Reshaping a minibinder for a Lentzea CATRA-Associated Small Protein domain-containing protein

Let us begin with a tyrosine. It is the lone aromatic residue in a mostly helical site, among leucines, acidic side chains and arginines. That site belongs to our target, a CATRA-Associated Small Protein domain-containing protein from Lentzea, and the sequence here may be just one domain of it.

The target: MVTIDPELVRDVAEKIQWFVDGRRTPNVWQRFDSALTAVGAAHGANDAAAMEQVLYELELLSRRVAEKQGQESAEEPPPKVRDRANELVHTLLPDDEQDE

Our starting minibinder, of 89 residues: GTITIYIFKNGKLIKTFEEEYDEDEEDEEFEIRRVKRRLFKLILDVVEENVEDDDELEIKVEENGKELKSKKSIGEIDDLEEAIKYLLQ

Modelled complex:
Amino acid sequence: MVTIDPELVRDVAEKIQWFVDGRRTPNVWQRFDSALTAVGAAHGANDAAAMEQVLYELELLSRRVAEKQGQESAEEPPPKVRDRANELVHTLLPDDEQDE
Amino acid sequence: GTITIYIFKNGKLIKTFEEEYDEDEEDEEFEIRRVKRRLFKLILDVVEENVEDDDELEIKVEENGKELKSKKSIGEIDDLEEAIKYLLQ
């Protein structure tokens, strides 16, 4: 059984933190929320391919957000999205002694 | 091991990336995937900086000197995402 590369998991968690720290349109938050669900499913299933796929989707979404700078409809993350994102990041990046 | 990426804009080579990985490492699969994830971001950077919607984009991937895959596309971000993911499977 192949475990998920810790670097991949860290990259996903960092991207999630990046998203939640900004203002995005409701459409972006909807797509981000769907990605959070996919991350949780991939992590729970120990599915490296699915996790990598979600990282690619988040990367692309982040670039589309940058292209649309200055949209007046950008909002802080909905509270449920922020809570889900924060909870997921804690799941992905536990305080862990494996980095000796 | 070596993965080389060639990016062409309207038939003209505009960028080459070459990344090495250690074939003998216990974590070879992780190293290959890490290289490919880095290449995904680098390719996007080049395309966003240099390629317009009506340009013809061609990306070629070589592994250890052999061309494995190539893809031509024009324009749409969704088409580009699929093309890059195909090339870097």

Every structure and outcome here is computed rather than measured, so any verdict on binding is a prediction.

The binder lays its first helix across the site. At one end, its R33, R34 and R37 form salt bridges with an acidic patch, target D5, E7 and E52. In the middle, binder F40 rests against that tyrosine, Y56, and both F40 and L44 touch target L60. Farther along, binder D45 and E48 pair with target R63. The second helix adds contacts through E81 and K85.

1. We start with D78S and K85L, both in the binder's second helix, and the modelled interaction gets much weaker. D78 only grazes target R64, while K85 lies against target Q53 and Y56. The variant cannot be placed reliably on the target, so we have no new contacts to examine and cannot divide the blame.

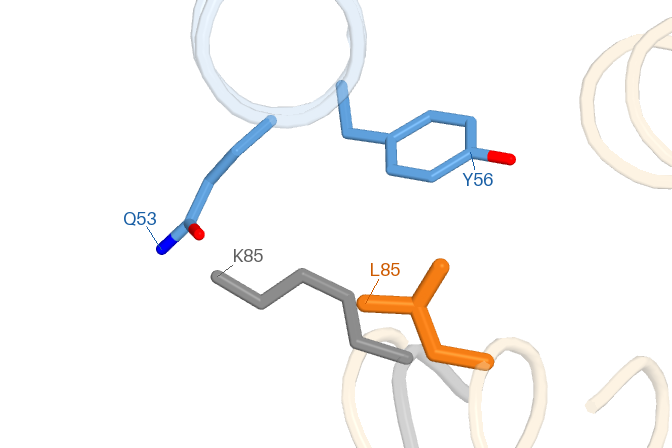
K85L is shown beside target Q53 and Y56, with the old side chain gray, the new one orange and target residues blue, as in the other close-ups. The close-ups each come from a single predicted structure, whose polar contacts are dashed; the text counts only contacts that most of the models share.

2. Next, R37N, F40E, D45W and E81W are together predicted to be severely damaging. No dependable arrangement emerges. Asparagine lacks the charge with which R37 holds target D5 and E52, tryptophan cannot replace the salt bridge from D45 to target R63, and F40E brings an acid toward target E59. Any of these could contribute.

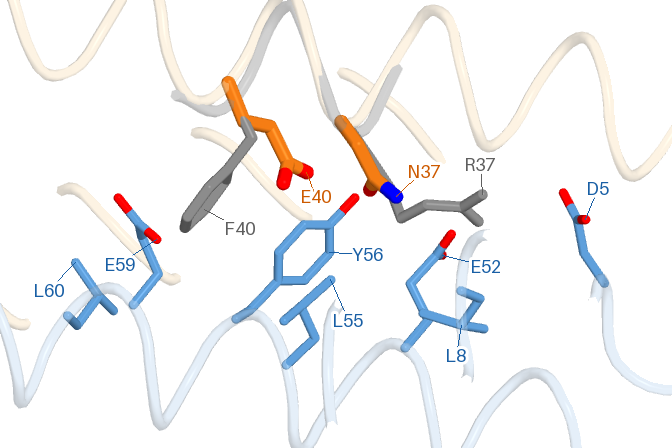
R37N and F40E, laid onto the earlier design's pose, appear with target D5, L8, E52, L55, Y56, E59 and L60.

3. This round combines K41R, D45S, E81S and K85L, and the calculation strongly disfavors it. The original residues meet target E59, R63, L60 and the Q53 and Y56 pair, respectively, while the variant's placement is uncertain. Losing the D45 salt bridge is one plausible cost.

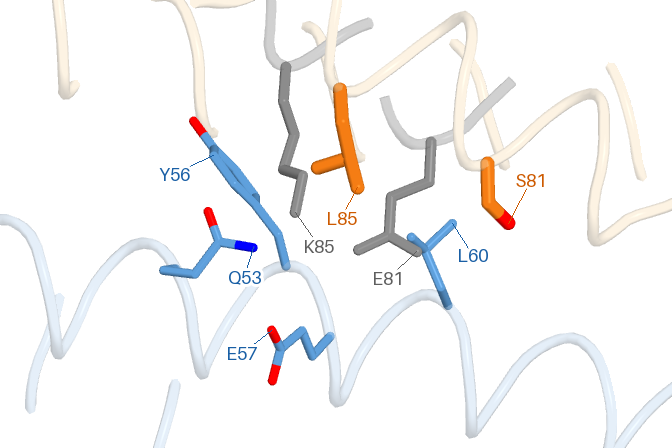
K85L and E81S are drawn with target Q53, Y56, E57 and L60.

4. With F30V and L44E, the design is far less likely to bind, by the model. F30 ordinarily touches target D5, and L44 nestles against target L60 and R63. Although glutamate might pair with that arginine, no convincing complex results. Perhaps a charge is too costly beside the target's leucine.

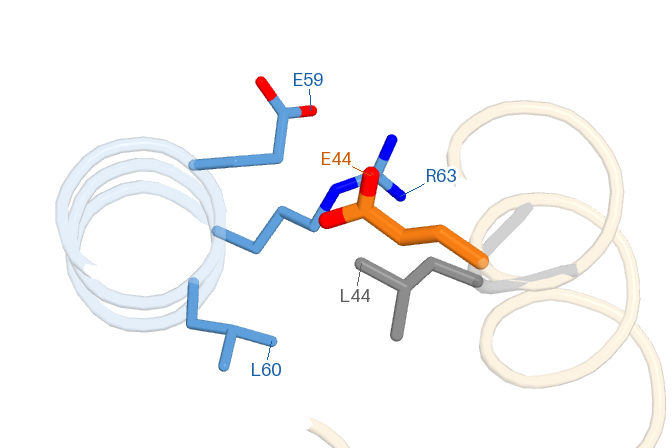
L44E is overlaid on the earlier design's pose near target E59, L60 and R63.

5. Now take R34M, F40G, L44I and D78W, a set computed to be highly unfavorable. Methionine removes the charge that R34 offers target D5 and E7. Glycine removes the ring lying on target Y56 and also tends to loosen helices. Both are reasonable suspects, but the variant has no trustworthy pose to check them against.

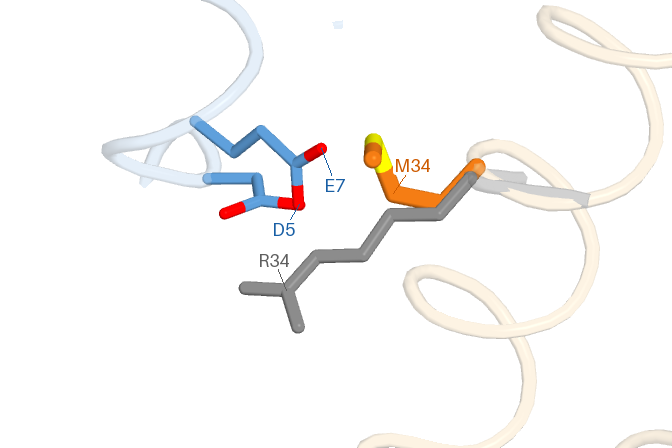
R34M, superimposed on the earlier design's pose, is shown with target D5 and E7.

6. Still working from the starting design, we make F30M, K41R, I77P and K85L, and the modelled interaction gets stronger. M30 keeps the contact with target D5, and R41 keeps the one with target E59. L85 stays on target Y56 but leaves Q53, while P77 gives up a faint touch on target R64. Elsewhere, binder R37 gains a salt bridge to target E7. That bridge may help, as may a nonpolar leucine against the tyrosine, though K85L also appears in the losses of rounds 1 and 3. All four substitutions go forward in the running best.

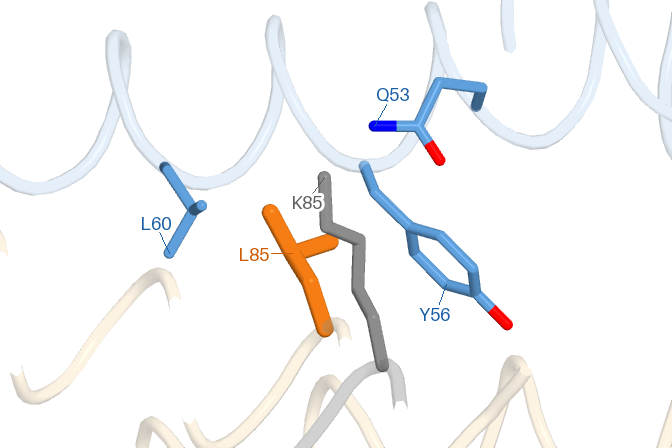
K85L appears alongside target Q53, Y56 and L60.

7. L44V and E48H come next and are disfavored by the calculation. Valine still reaches target L60 and R63. Histidine still leans on R63 but loses the salt bridge that glutamate makes there. Binder R41 gains a bridge to target E59, which apparently does not make up for the lost pairing, the smaller hydrophobic side chain, or both.

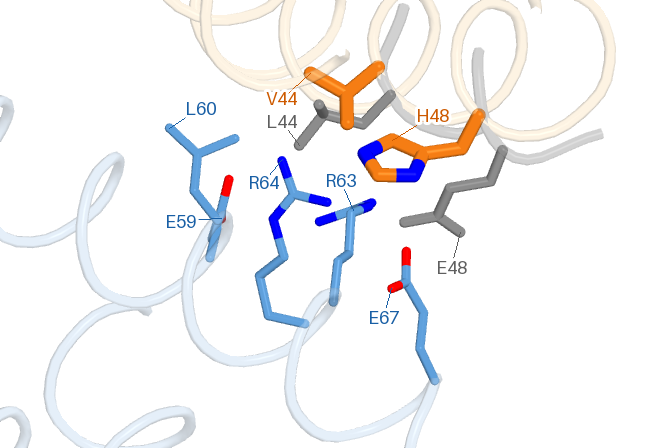
L44V and E48H are shown with target E59, L60, R63, R64 and E67.

8. For R37K, L44E, E48L and E81D, the prediction is heavy damage. In the running best, R37 bridges target D5, E7 and E52, E48 pairs with target R63, and E81 pairs with target R64. The variant finds no secure position. Lysine keeps the charge but lacks arginine's broad hydrogen-bonding group, and L44E again brings an acid toward target L60, so several causes are possible.

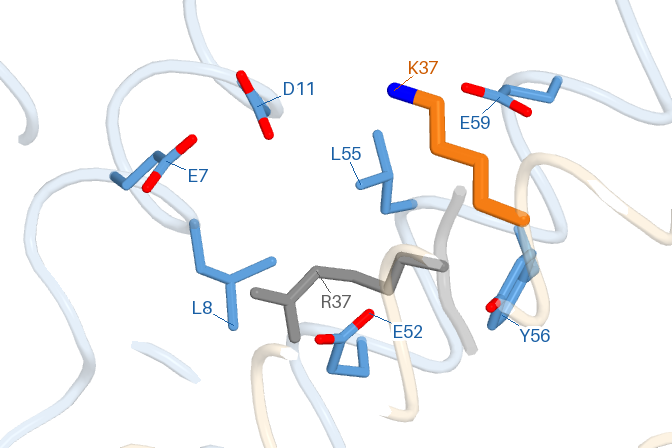
R37K is drawn among target E7, L8, D11, E52, L55, Y56 and E59.

9. We turn to T16I, V61K, E81S and L88F, which leave the design less likely to bind, by the model. F88 picks up a contact with target Y56, while S81 stays against target L60 but loses the bridge to R64. That lost pairing may outweigh the added ring. Strand positions 16 and 61 have no lasting target contact before or after, though they could affect the binder's fold.

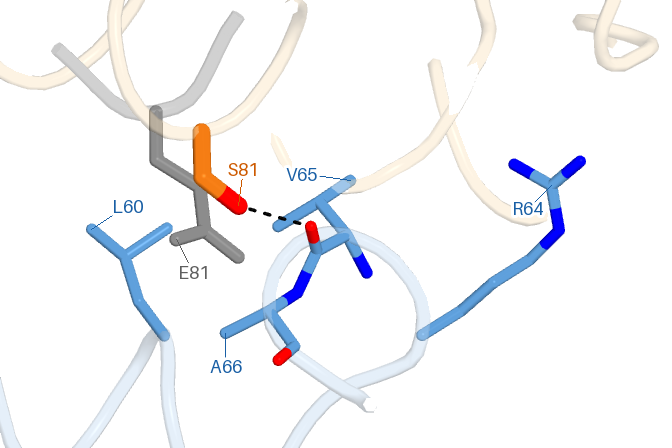
E81S is seen with target L60, R64, V65 and A66.

10. R34Q and F40E make the modelled interaction much weaker. Glutamine cannot form the salt bridges that R34 makes with target D5 and E7, and glutamate seems a poor match for the surface of target Y56, E59 and L60. As in round 2, which shares F40E, we get no reliable complex.

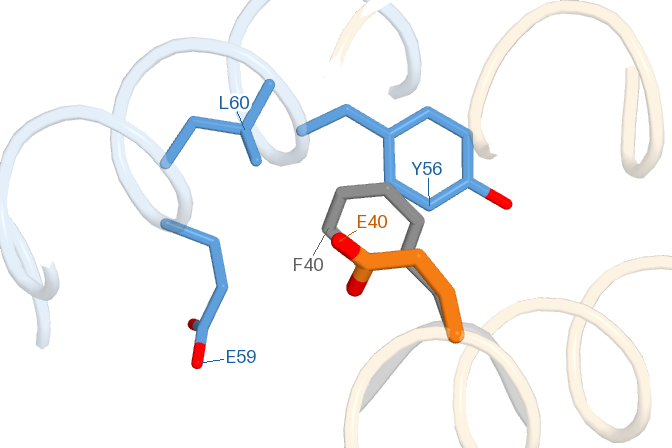
F40E, placed on the earlier design's pose, is shown with target Y56, E59 and L60.

11. What about F40A with L44F? The pair is computed to be unfavorable. A40 touches only target Y56, while F44 spreads across target Y56, E59, L60 and R63, so the ring has in effect moved one helical turn. Binder R41 gains a bridge to target E59 and P77 meets target R64, but binder E81 comes near the like-charged target E57. The relocated ring may compensate in part, since the loss is smaller than in the earlier rounds that replace F40.

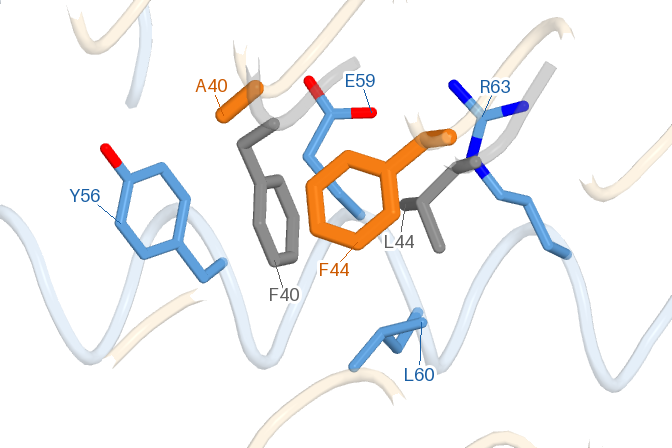
L44F and F40A appear with target Y56, E59, L60 and R63.

12. This round brings R37V, R41K, L85Q and L88M, which the calculation disfavors by a wide margin. The variant's contacts cannot be assigned. Valine has neither the reach nor the charge of R37 for the target's acidic patch, and glutamine makes position 85 more polar beside target Y56. R41K merely restores the starting residue, and L88 has no regular target contact to lose.

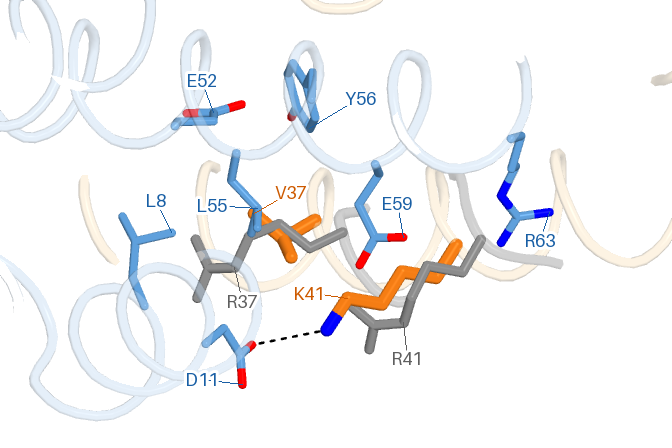
R37V and R41K are drawn with target L8, D11, E52, L55, Y56, E59 and R63.

13. With T2V, M30Q, E52K and L88F in the binder, the modelled interaction gets weaker. Q30 still touches target D5, F88 again reaches target Y56, and binder R33 adds packing against target E52. The binder's own positions 2 and 52 stay out of steady contact. These contacts do not explain the decline.

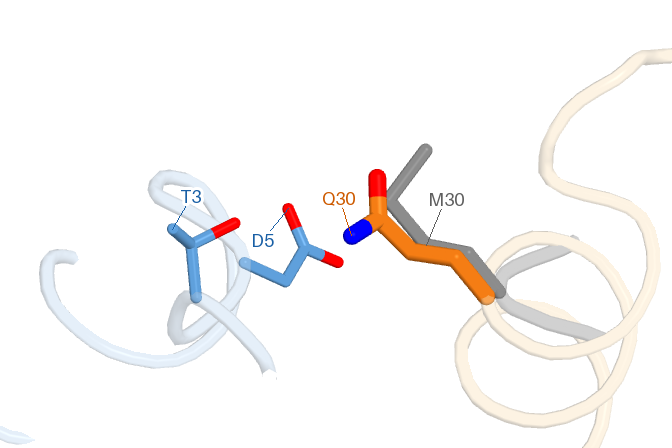
M30Q is shown next to target T3 and D5.

14. F40M and Q89N are predicted to be very damaging. Methionine keeps target Y56 and E59 but loses L60, and N89, at the binder's tip, only brushes Y56. Binder D53 also ends up near another acid, target E67. The size of the loss suggests that a broad, rigid ring fits here better than a flexible chain, although F40M is not tested alone.

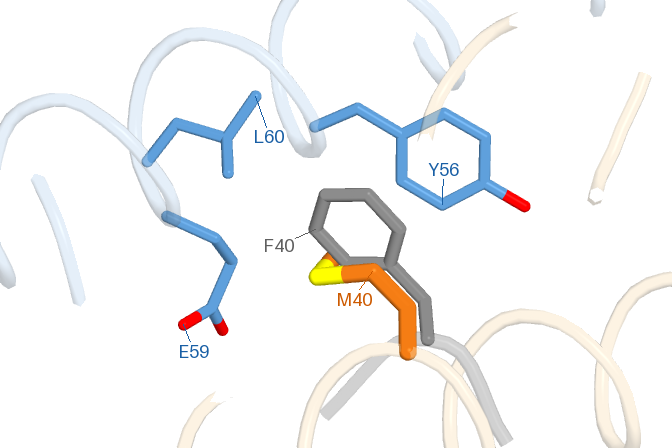
F40M is pictured with target Y56, E59 and L60.

15. R41H, L44R, E48W and L85H make binding far less likely, by the model. No credible pose comes out. Around target R63, the substitutions remove the partner acid E48 and put a positive charge in place of L44, so repulsion is a reasonable guess. The contacts of R41 with target E59 and of L85 with target Y56 may suffer too.

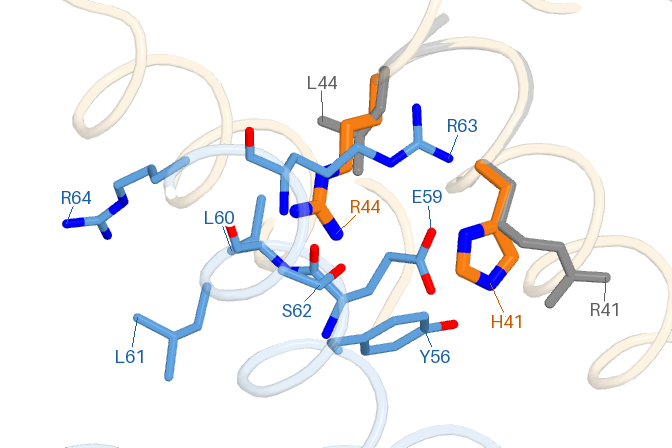
R41H and L44R, laid onto the earlier design's pose, appear with target Y56 and E59 through R64.

16. Y6K and E20P, in the binder's first and second strands, are favored by the calculation. Neither position has a steady target contact before or after, so their contacts offer no explanation. An indirect effect through the binder's fold is possible. Both substitutions join the running best.

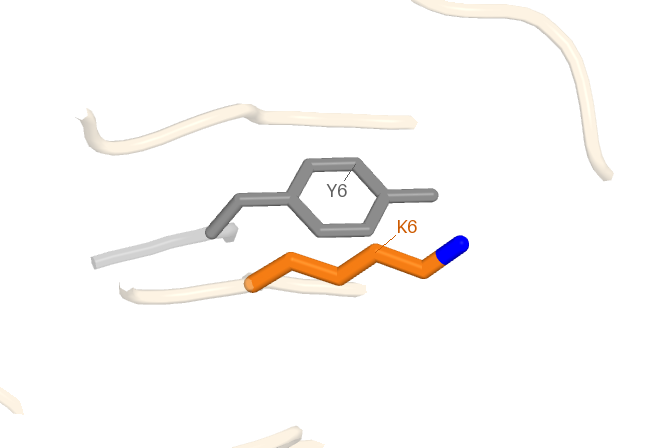
Y6K is shown with no target residue close enough to be drawn.

The best design overall is the one from round 16, carrying Y6K, E20P, F30M, K41R, I77P and K85L. Its modelled interaction is much stronger than that of the start, and its interface is predicted with confidence. In it, binder D78 joins E81 in bridging to target R64, and L85 lies against target Y56 and L60.

Its sequence: GTITIKIFKNGKLIKTFEEPYDEDEEDEEMEIRRVKRRLFRLILDVVEENVEDDDELEIKVEENGKELKSKKSIGEPDDLEEAILYLLQ

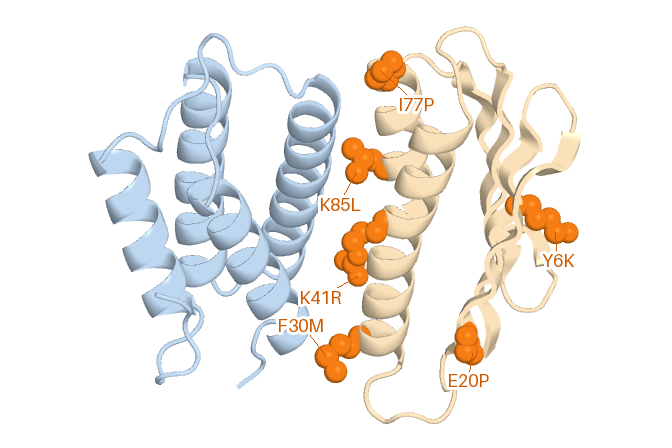
The whole final complex has the target in pale blue and the binder in pale orange, with side chains that differ from the start as orange spheres.

So what does this target want? The predictions favor a helix with a positive end, a hydrophobic middle and a negative end. Arginines at binder positions 33, 34 and 37 meet the acidic patch of target D5, E7 and E52. An aromatic ring at 40 and leucine at 44 cover target Y56 and L60, joined by leucine at 85 from the second helix. Acids at 45 and 48 pair with target R63, and those at 78 and 81 with target R64. Methionine at 30 and arginine at 41 complete the favored interface.

Every round changes several residues, so these preferences remain inferences. With that caution, the predictions argue against replacing binder R37 or F40, putting a charge at 44, or stripping away the acids that face the target's arginines. They also discourage judging by added contacts alone: both designs with F88 gain a contact with target Y56, and both are computed to be less favorable.